User: The target is a glycoside hydrolase from Desulfobulbales.

Target sequence: MIRVLTLAMLVLAGGCGRQTVEPPTHLLSLGLSQSEVKTRLLSQYVTWQGVPYRNGGQGRRGLDCSAFVQLTYQQKFGLKLPRTTEQQANLGGLITNSGLRPGDLIFFKTGWNDRHIGIYLEKYRFIHVSTTVGVTISKMTDPYWYERYWQARRVFN

Starting nanobody: QVQLQESGGGLVQPGGSLRLSCIASGRNFDDYNMGWFRQVPGKERTFVSGISRSGRYTYYVNSVKGRFTISRDRAKNTVYLQMNSLKPEDTAVYYCAAEDFYTTERYWGQGTQVTVSS

Structure prediction before any mutation:
């Protein structure tokens, strides 16, 4: 279970010094604290929890993982993201595990050609659309997600 | 870089079995998802089966589920595809594939012919 707990302490005591290892040019600033970002994400979760997974879906009858991210970023942060997981995987700056913050995009490889995306909350938990239970919160530390974790991206400060 | 060498192809009658092997040489075998693809002349290479770095998770195209089994032996740097209940439509060149999990770079073997014919 390593982790990052040393680095979680760094996020509190020295964590401000590791927002991005190599900050990307043109990273947007929204003027939101991490607490504000988390509150907005939890509000989105409450509104959408349980909405089923539907490949290509974009609404209350069902949506896929990248549509949920696109919708959430538009509704909660006023940011328009591209539609697909592949396009979203190239956004922003690459973030190490030790630097994760609420709102970071979290990517997994769930098959040979299959990618999955969620939005980081805190304590290695993320919001996403599960193919089995719909919109839900899952743990990056669960063995299924741990083995499939690929990268994280930060789109705004 | 990783180099991949397949073996175990051949001619078999419908309903028969073959076991393909893929030996990987090079660094960091444990960093690769491994898989098998196949190619019929005039068509693109298509996914058959994959196995995660740890070997714990396996993936199959629907047409082979229940008939093919992928496995890996991390100590021998080898991936296997056990192919049972073979059908004429399984005839193809089979390629071993490795994908570096982090960089997404893919490496391919030279292929081994599987022919299912009566």
């Amino acid at each position: 279970m390593i982790r990052v707990l040393t680095l979680a302490m760094l996020v509190l005591a020295g964590g401000c010094g590791r927002q991005t290892v190599e900050p990307p040019t043109h990273l947007l600033s929204l003027g939101l604290s991490q607490s504000e970002v988390k509150t907005r994400l939890l509000s989105q979760y409450v509104t959408w929890q349980g909405v089923p997974y539907r490949n290509g879906g974009q609404g209350r009858r069902g949506l896929d993982c990248s549509a949920f991210v696109q919708l959430t970023y538009q509704q909660k942060f006023g940011l328009k993201l591209p539609r697909t997981t592949e396009q979203q995987a190239n956004l922003g700056g690459l973030i190490t595990n030790s630097g994760l913050r609420p709102g970071d995009l979290i990517f997994f490889k769930t098959g040979w050609n299959d990618r999955h995306i969620g939005i980081y909350l805190e304590k290695y938990r993320f919001i996403h659309v599960s193919t089995t239970v719909g919109v839900t919160i899952s743990k990056m530390t669960d063995p299924y997600w741990y083995e499939r974790y690929w990268q994280a991206r930060r789109v705004f400060n | 870089q990783v180099q991949l060498q397949e073996s175990g192809g051949g001619l078999v009658q419908p309903g028969g079995s073959l076991r393909l092997s893929c030996i990987a040489s090079g660094r960091n075998f444990d960093d690769y998802n491994m898989g098998w693809f196949r190619q019929v002349p005039g068509k693109e290479r298509t996914f058959v089966s994959g196995i995660s770095r740890s070997g714990r998770y396996t993936y199959y195209v629907n047409s082979v589920k229940g008939r093919f089994t992928i496995s890996r032996d991390r100590a021998k740097n080898t991936v296997y595809l056990q192919m049972n209940s073979l059908k004429p439509e399984d005839t193809a060149v089979y390629y071993c594939a490795a994908e570096d999990f982090y960089t997404t770079e893919r490496y391919w073997g030279q292929g081994t012919q599987v022919t299912v014919s009566s």

All structures and binding effects here are computed predictions, with no experimental measurements behind them.

With each chain numbered sequentially, what does N33G/E99L do to the nanobody?

Advisor: N33G/E99L is predicted to destabilize the complex severely. In the starting baseline, N33 in CDR1 and E99 in CDR3 both rest against target W112, and E99 forms a salt bridge with target K109. The mutant has no reliable pose. Losing that charge pair may matter, but the two edits cannot be separated.

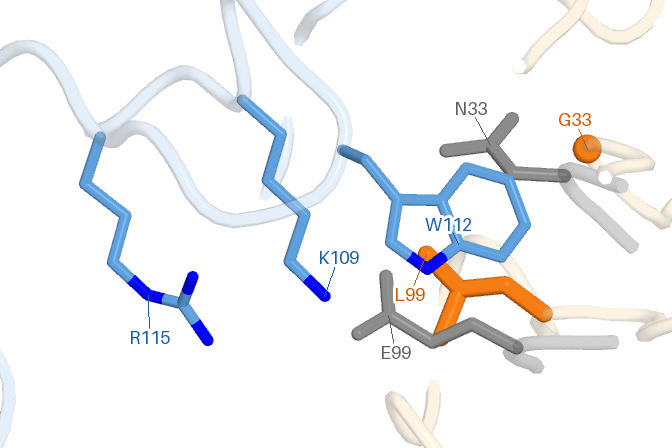
N33G/E99L beside target K109, W112 and R115, with old side chains gray, new ones orange and target residues blue. These views use one predicted model apiece and draw its polar contacts as dashes; the description keeps to bonds found in a majority of the models.

User: What about Y59F?

Advisor: Y59F gives a far poorer predicted binder. Y59 in CDR2 lies against target T110 and G111 and hydrogen-bonds to R148. Phenylalanine lacks the hydroxyl, which may matter in this baseline, though the mutant's placement is too uncertain to confirm it.

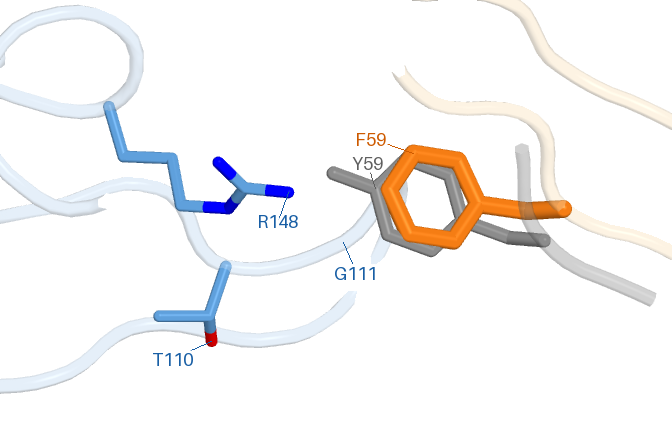
Y59F with target T110, G111 and R148.

User: And N33V/Y57V?

Advisor: N33V/Y57V is predicted to destabilize the complex greatly. N33 touches target W112, while Y57 in CDR2 covers the target's helical residues Y144, E147 and R148. Valine probably cannot span that patch, but there is no dependable pose to check.

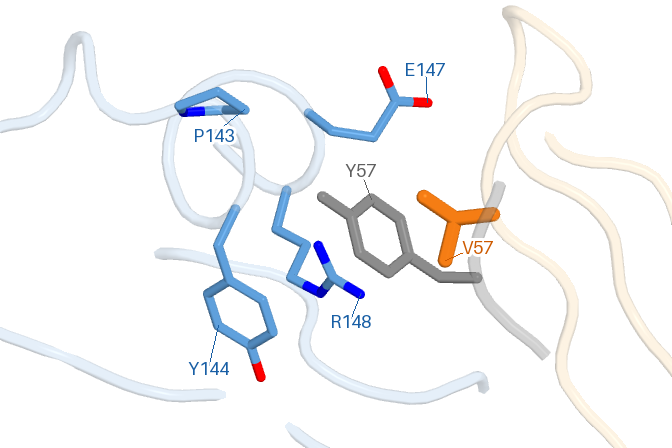
Y57V with target P143, Y144, E147 and R148.

User: How does Y59N/R106N fare?

Advisor: Y59N/R106N is a poorer predicted binder. It removes the Y59 ring and shortens R106, a CDR3 residue that leans on target W112 and hydrogen-bonds to its backbone and to N113. The asparagines may lack the reach, although their contacts are unresolved.

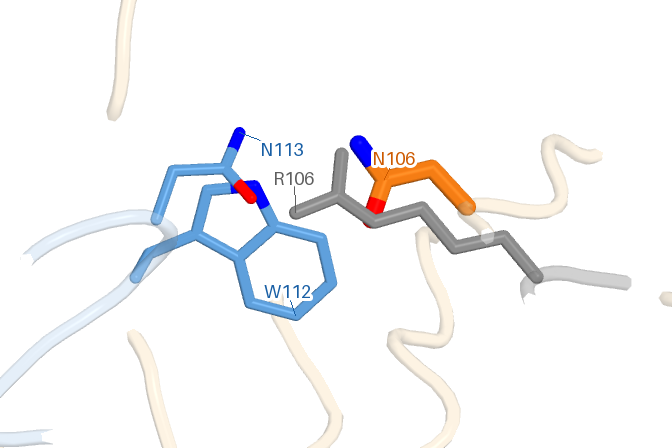
R106N with target W112 and N113.

User: What happens with N33D/R53K?

Advisor: N33D/R53K is predicted to stabilize the complex and becomes the baseline. D33 still sits against target W112, while K53 in CDR2 only grazes target E147, whose backbone R53 hydrogen-bonded. Aspartate may suit the positive charge of target K109 and R148, but these contacts do not establish why the pair helps.

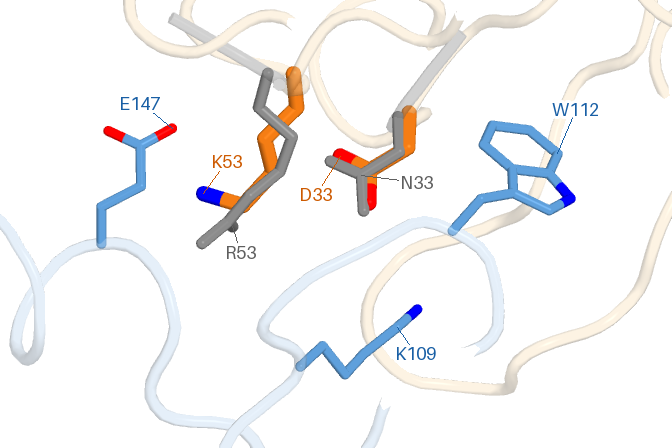
N33D/R53K with target K109, W112 and E147.

User: What does Y59N/F101G do?

Advisor: Y59N/F101G is predicted to destabilize the complex. F101 in CDR3 nestles against target K109, R148 and Y149, and its backbone hydrogen-bonds to K109. Glycine merely brushes target K109 and W150, and N59 makes no lasting contact. Losing both rings apparently outweighs gains such as a salt bridge from binder D33 to target K109.

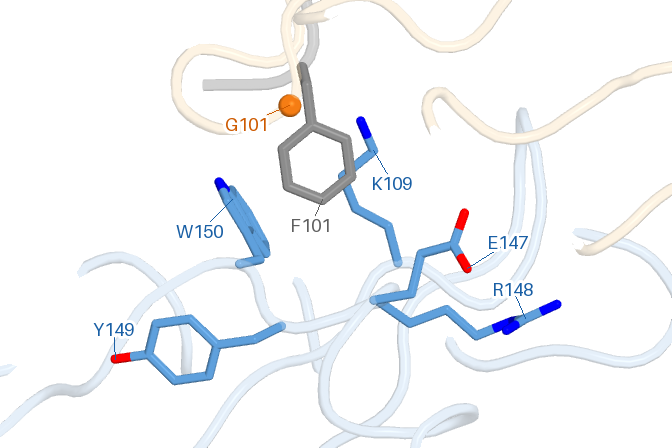
F101G with target K109, E147, R148, Y149 and W150.

User: And S54N/F101W?

Advisor: S54N/F101W is a much poorer predicted binder. N54 in CDR2 keeps a hydrogen bond to target E147, and W101 adds bonds to target Y149 and W150. However, binder S52, Y57 and Y59 lose interactions with target E147, Y144 and R148, respectively. The larger residues may push CDR2 out of position.

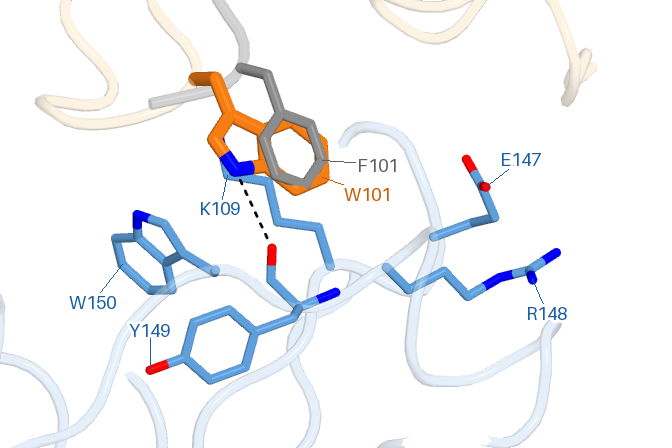
F101W with target K109, E147, R148, Y149 and W150.

User: How about D33H/R56Y?

Advisor: D33H/R56Y makes a poorer predicted binder. Histidine preserves the contact with target W112, but R56 in CDR2 had a salt bridge to target E147, and tyrosine finds no steady partner. Removing either charge could be responsible.

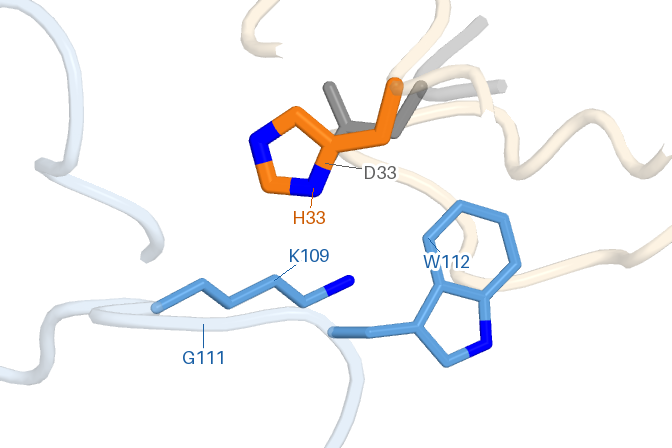
D33H with target K109, G111 and W112.

User: What comes of Y59T/F101I?

Advisor: Y59T/F101I is predicted to destabilize the complex sharply. Smaller, branched side chains replace the rings that met target T110 and G111 at one site and K109, R148 and Y149 at the other. They may fill those surfaces badly, though no trustworthy pose emerges.

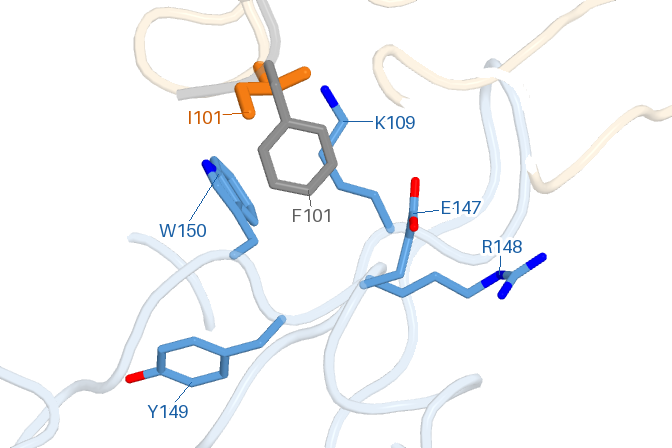
F101I, with the mutant laid onto the baseline's pose, near target K109, R148, Y149 and W150.

User: And S54I/R106K?

Advisor: S54I/R106K is a poorer predicted binder. Isoleucine touches target E147 but cannot reproduce serine's side-chain hydrogen bond. Lysine keeps the bond to target N113 yet loses arginine's packing and hydrogen bond with W112, suggesting that charge alone does not replace the flat guanidinium group. Either edit could carry the cost.

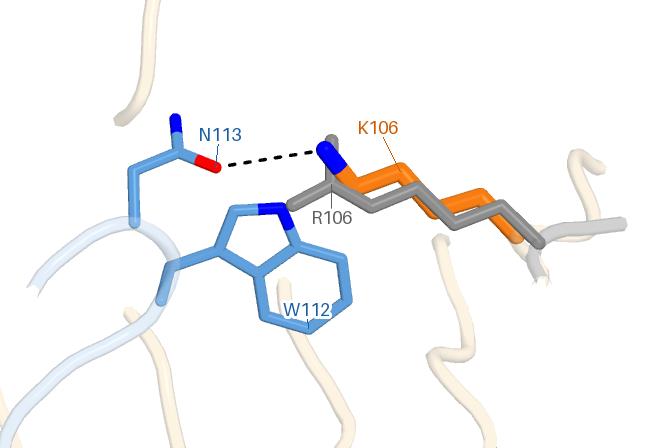
R106K with target W112 and N113.

User: What does Y57G do?

Advisor: Y57G is predicted to destabilize the complex. Tyrosine covered target Y144, E147 and R148, whereas glycine scarcely reaches E147. This single edit suggests that the ring's cover of the helix is useful, though added flexibility could also hurt.

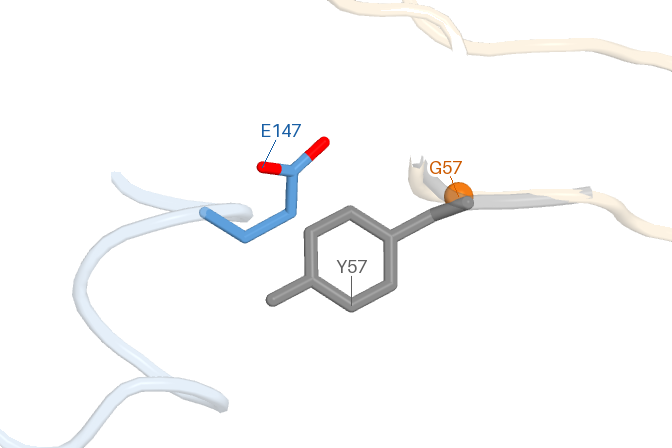
Y57G near target E147, with the old binder laid onto the new pose.

User: What about T104N?

Advisor: T104N yields a better predicted binder and joins N33D/R53K in the baseline. This CDR3 position trades packing against target W150 for a hydrogen bond to target K109. The amide oxygen plausibly makes a good acceptor for lysine.

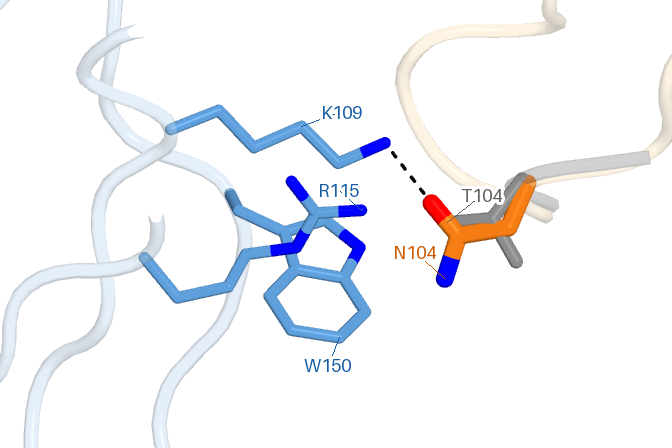
T104N with target K109, R115 and W150.

User: How does Y59F/N104Y fare?

Advisor: Y59F/N104Y is predicted to destabilize the complex. F59 keeps target G111 but loses T110 and the bond to R148, which pairs with binder D33 instead. Y104 lies against target K109, R115 and W150 and bonds to R115, giving up the K109 bond. That exchange may be unfavorable despite the wider contact.

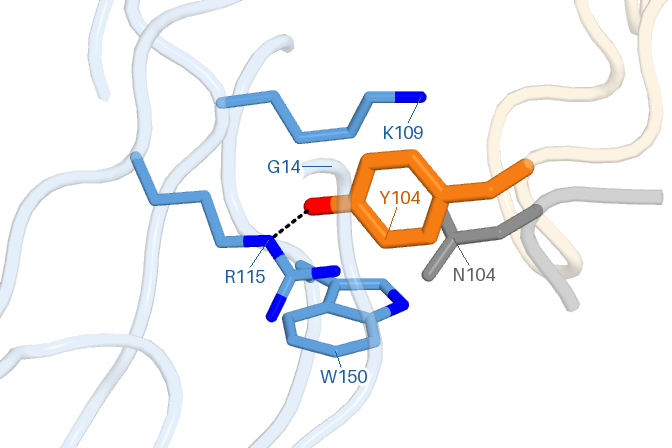
N104Y with target G14, K109, R115 and W150.

User: And S54H?

Advisor: S54H is a poorer predicted binder. Serine hydrogen-bonds to target E147 through both backbone and side chain. Histidine only rests against it, and binder S52 loses its own bond to E147. Although binder Y57 gains hydrogen bonds, a small hydroxyl seems to fit this carboxylate better.

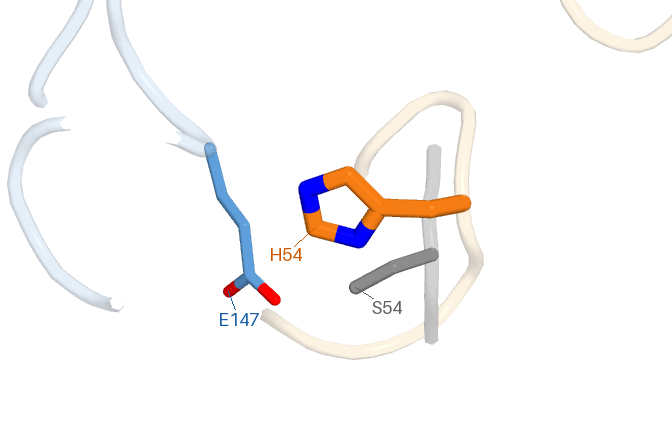
S54H with target E147.

User: What happens with D33F/F101N?

Advisor: D33F/F101N is predicted to destabilize the complex heavily. F33 touches target K109 as well as W112 but carries no charge. N101 keeps the backbone bond to target K109 and adds one to Y149, while losing the ring's packing across K109, R148, Y149 and W150. The new contacts probably cannot repay those losses.

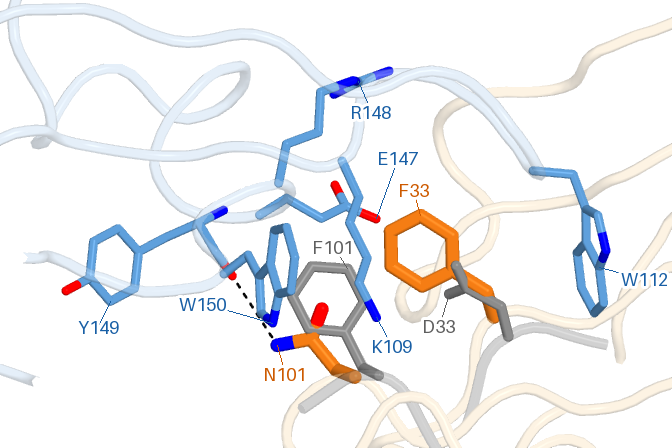
D33F/F101N with target K109, W112, R148, Y149 and W150.

User: How about Y57D/N104I?

Advisor: Y57D/N104I gives a far poorer predicted binder. D57 gains a salt bridge with target R148, but abandons the ring's packing and puts negative charge near target E147. I104 swaps the bond to target K109 for contact with W150. Repulsion and lost contacts may both contribute.

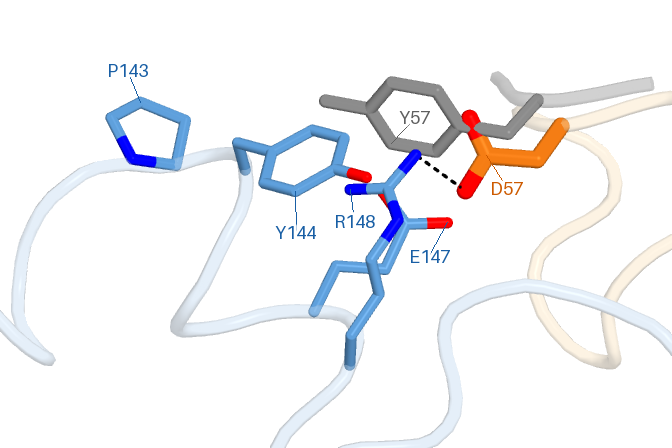
Y57D with target P143, Y144, E147 and R148.

User: What does Y59F/Y102M do?

Advisor: Y59F/Y102M is predicted to stabilize the complex, and both edits enter the baseline. M102 in CDR3 keeps tyrosine's backbone bond to target W150. F59 again retains only target G111, while binder D33 pairs with target R148, and binder Y57 and R106 gain bonds to the backbones of target Y144 and W112.

D33, absent when Y59F stood alone, may compensate for the missing hydroxyl. Yet Y59F/N104Y has that salt bridge too, so it cannot fully explain the gain, and neither edit can be credited alone.

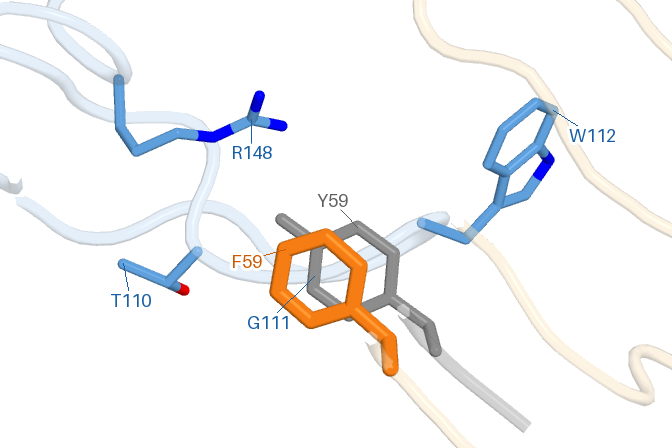
Y59F with target T110, G111, W112 and R148.

User: And M34L?

Advisor: M34L leaves predicted binding essentially unchanged, so the baseline keeps methionine. Either side chain at this CDR1 position only skims target W112. Binder F59 gains contact with target R148 while binder R56 loses its salt bridge to target E147, changes that may cancel.

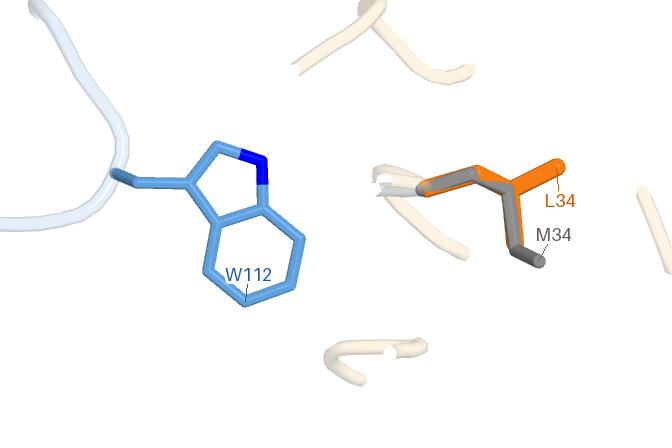
M34L near target W112, with the old binder laid onto the new pose.

User: Which design is best overall, and what does this target want?

Advisor: The best carries N33D/R53K/Y59F/Y102M/T104N. It is a far better predicted binder than the start, with a confidently modelled interface.

Final sequence: QVQLQESGGGLVQPGGSLRLSCIASGRNFDDYDMGWFRQVPGKERTFVSGISKSGRYTFYVNSVKGRFTISRDRAKNTVYLQMNSLKPEDTAVYYCAAEDFMTNERYWGQGTQVTVSS

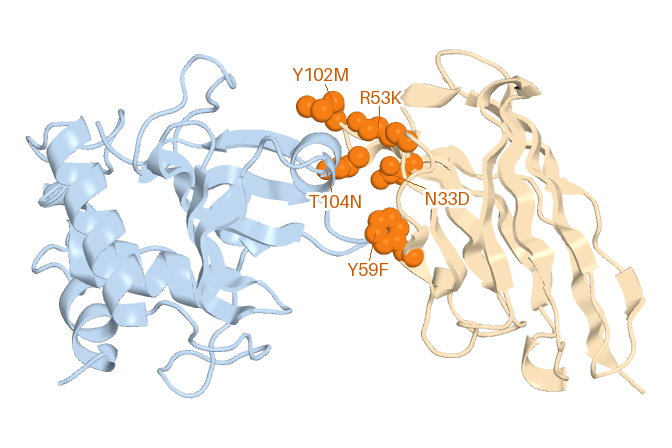
The whole final complex, with the target pale blue, the binder pale orange and side chains that differ from the start as orange spheres.

The predictions favor surrounding the target's loop residue W112 with binder D33, framework F37 and F47, and CDR3 A97, E99 and R106. They also favor acids and hydrogen-bond acceptors facing the target's basic residues: binder D33 meets R148, while binder E99 and N104 meet K109 and R115. Target E147 is served by donors and positive charge from CDR2, namely S52, S54, the K53 backbone and R56.

On the binder, tyrosine at 57, phenylalanine at 101 and an aromatic ring at 59 supply the favored packing, with the value of the hydroxyl at 59 depending on context. Position 102 bonds through its backbone.

The predictions argue against bulk at binder position 54 and against removing the ring at 57. With less certainty, since the evidence comes from paired edits, they also disfavor shrinking or enlarging F101, losing the ring at 59, replacing E99 or R106, and putting large hydrophobic residues at 104.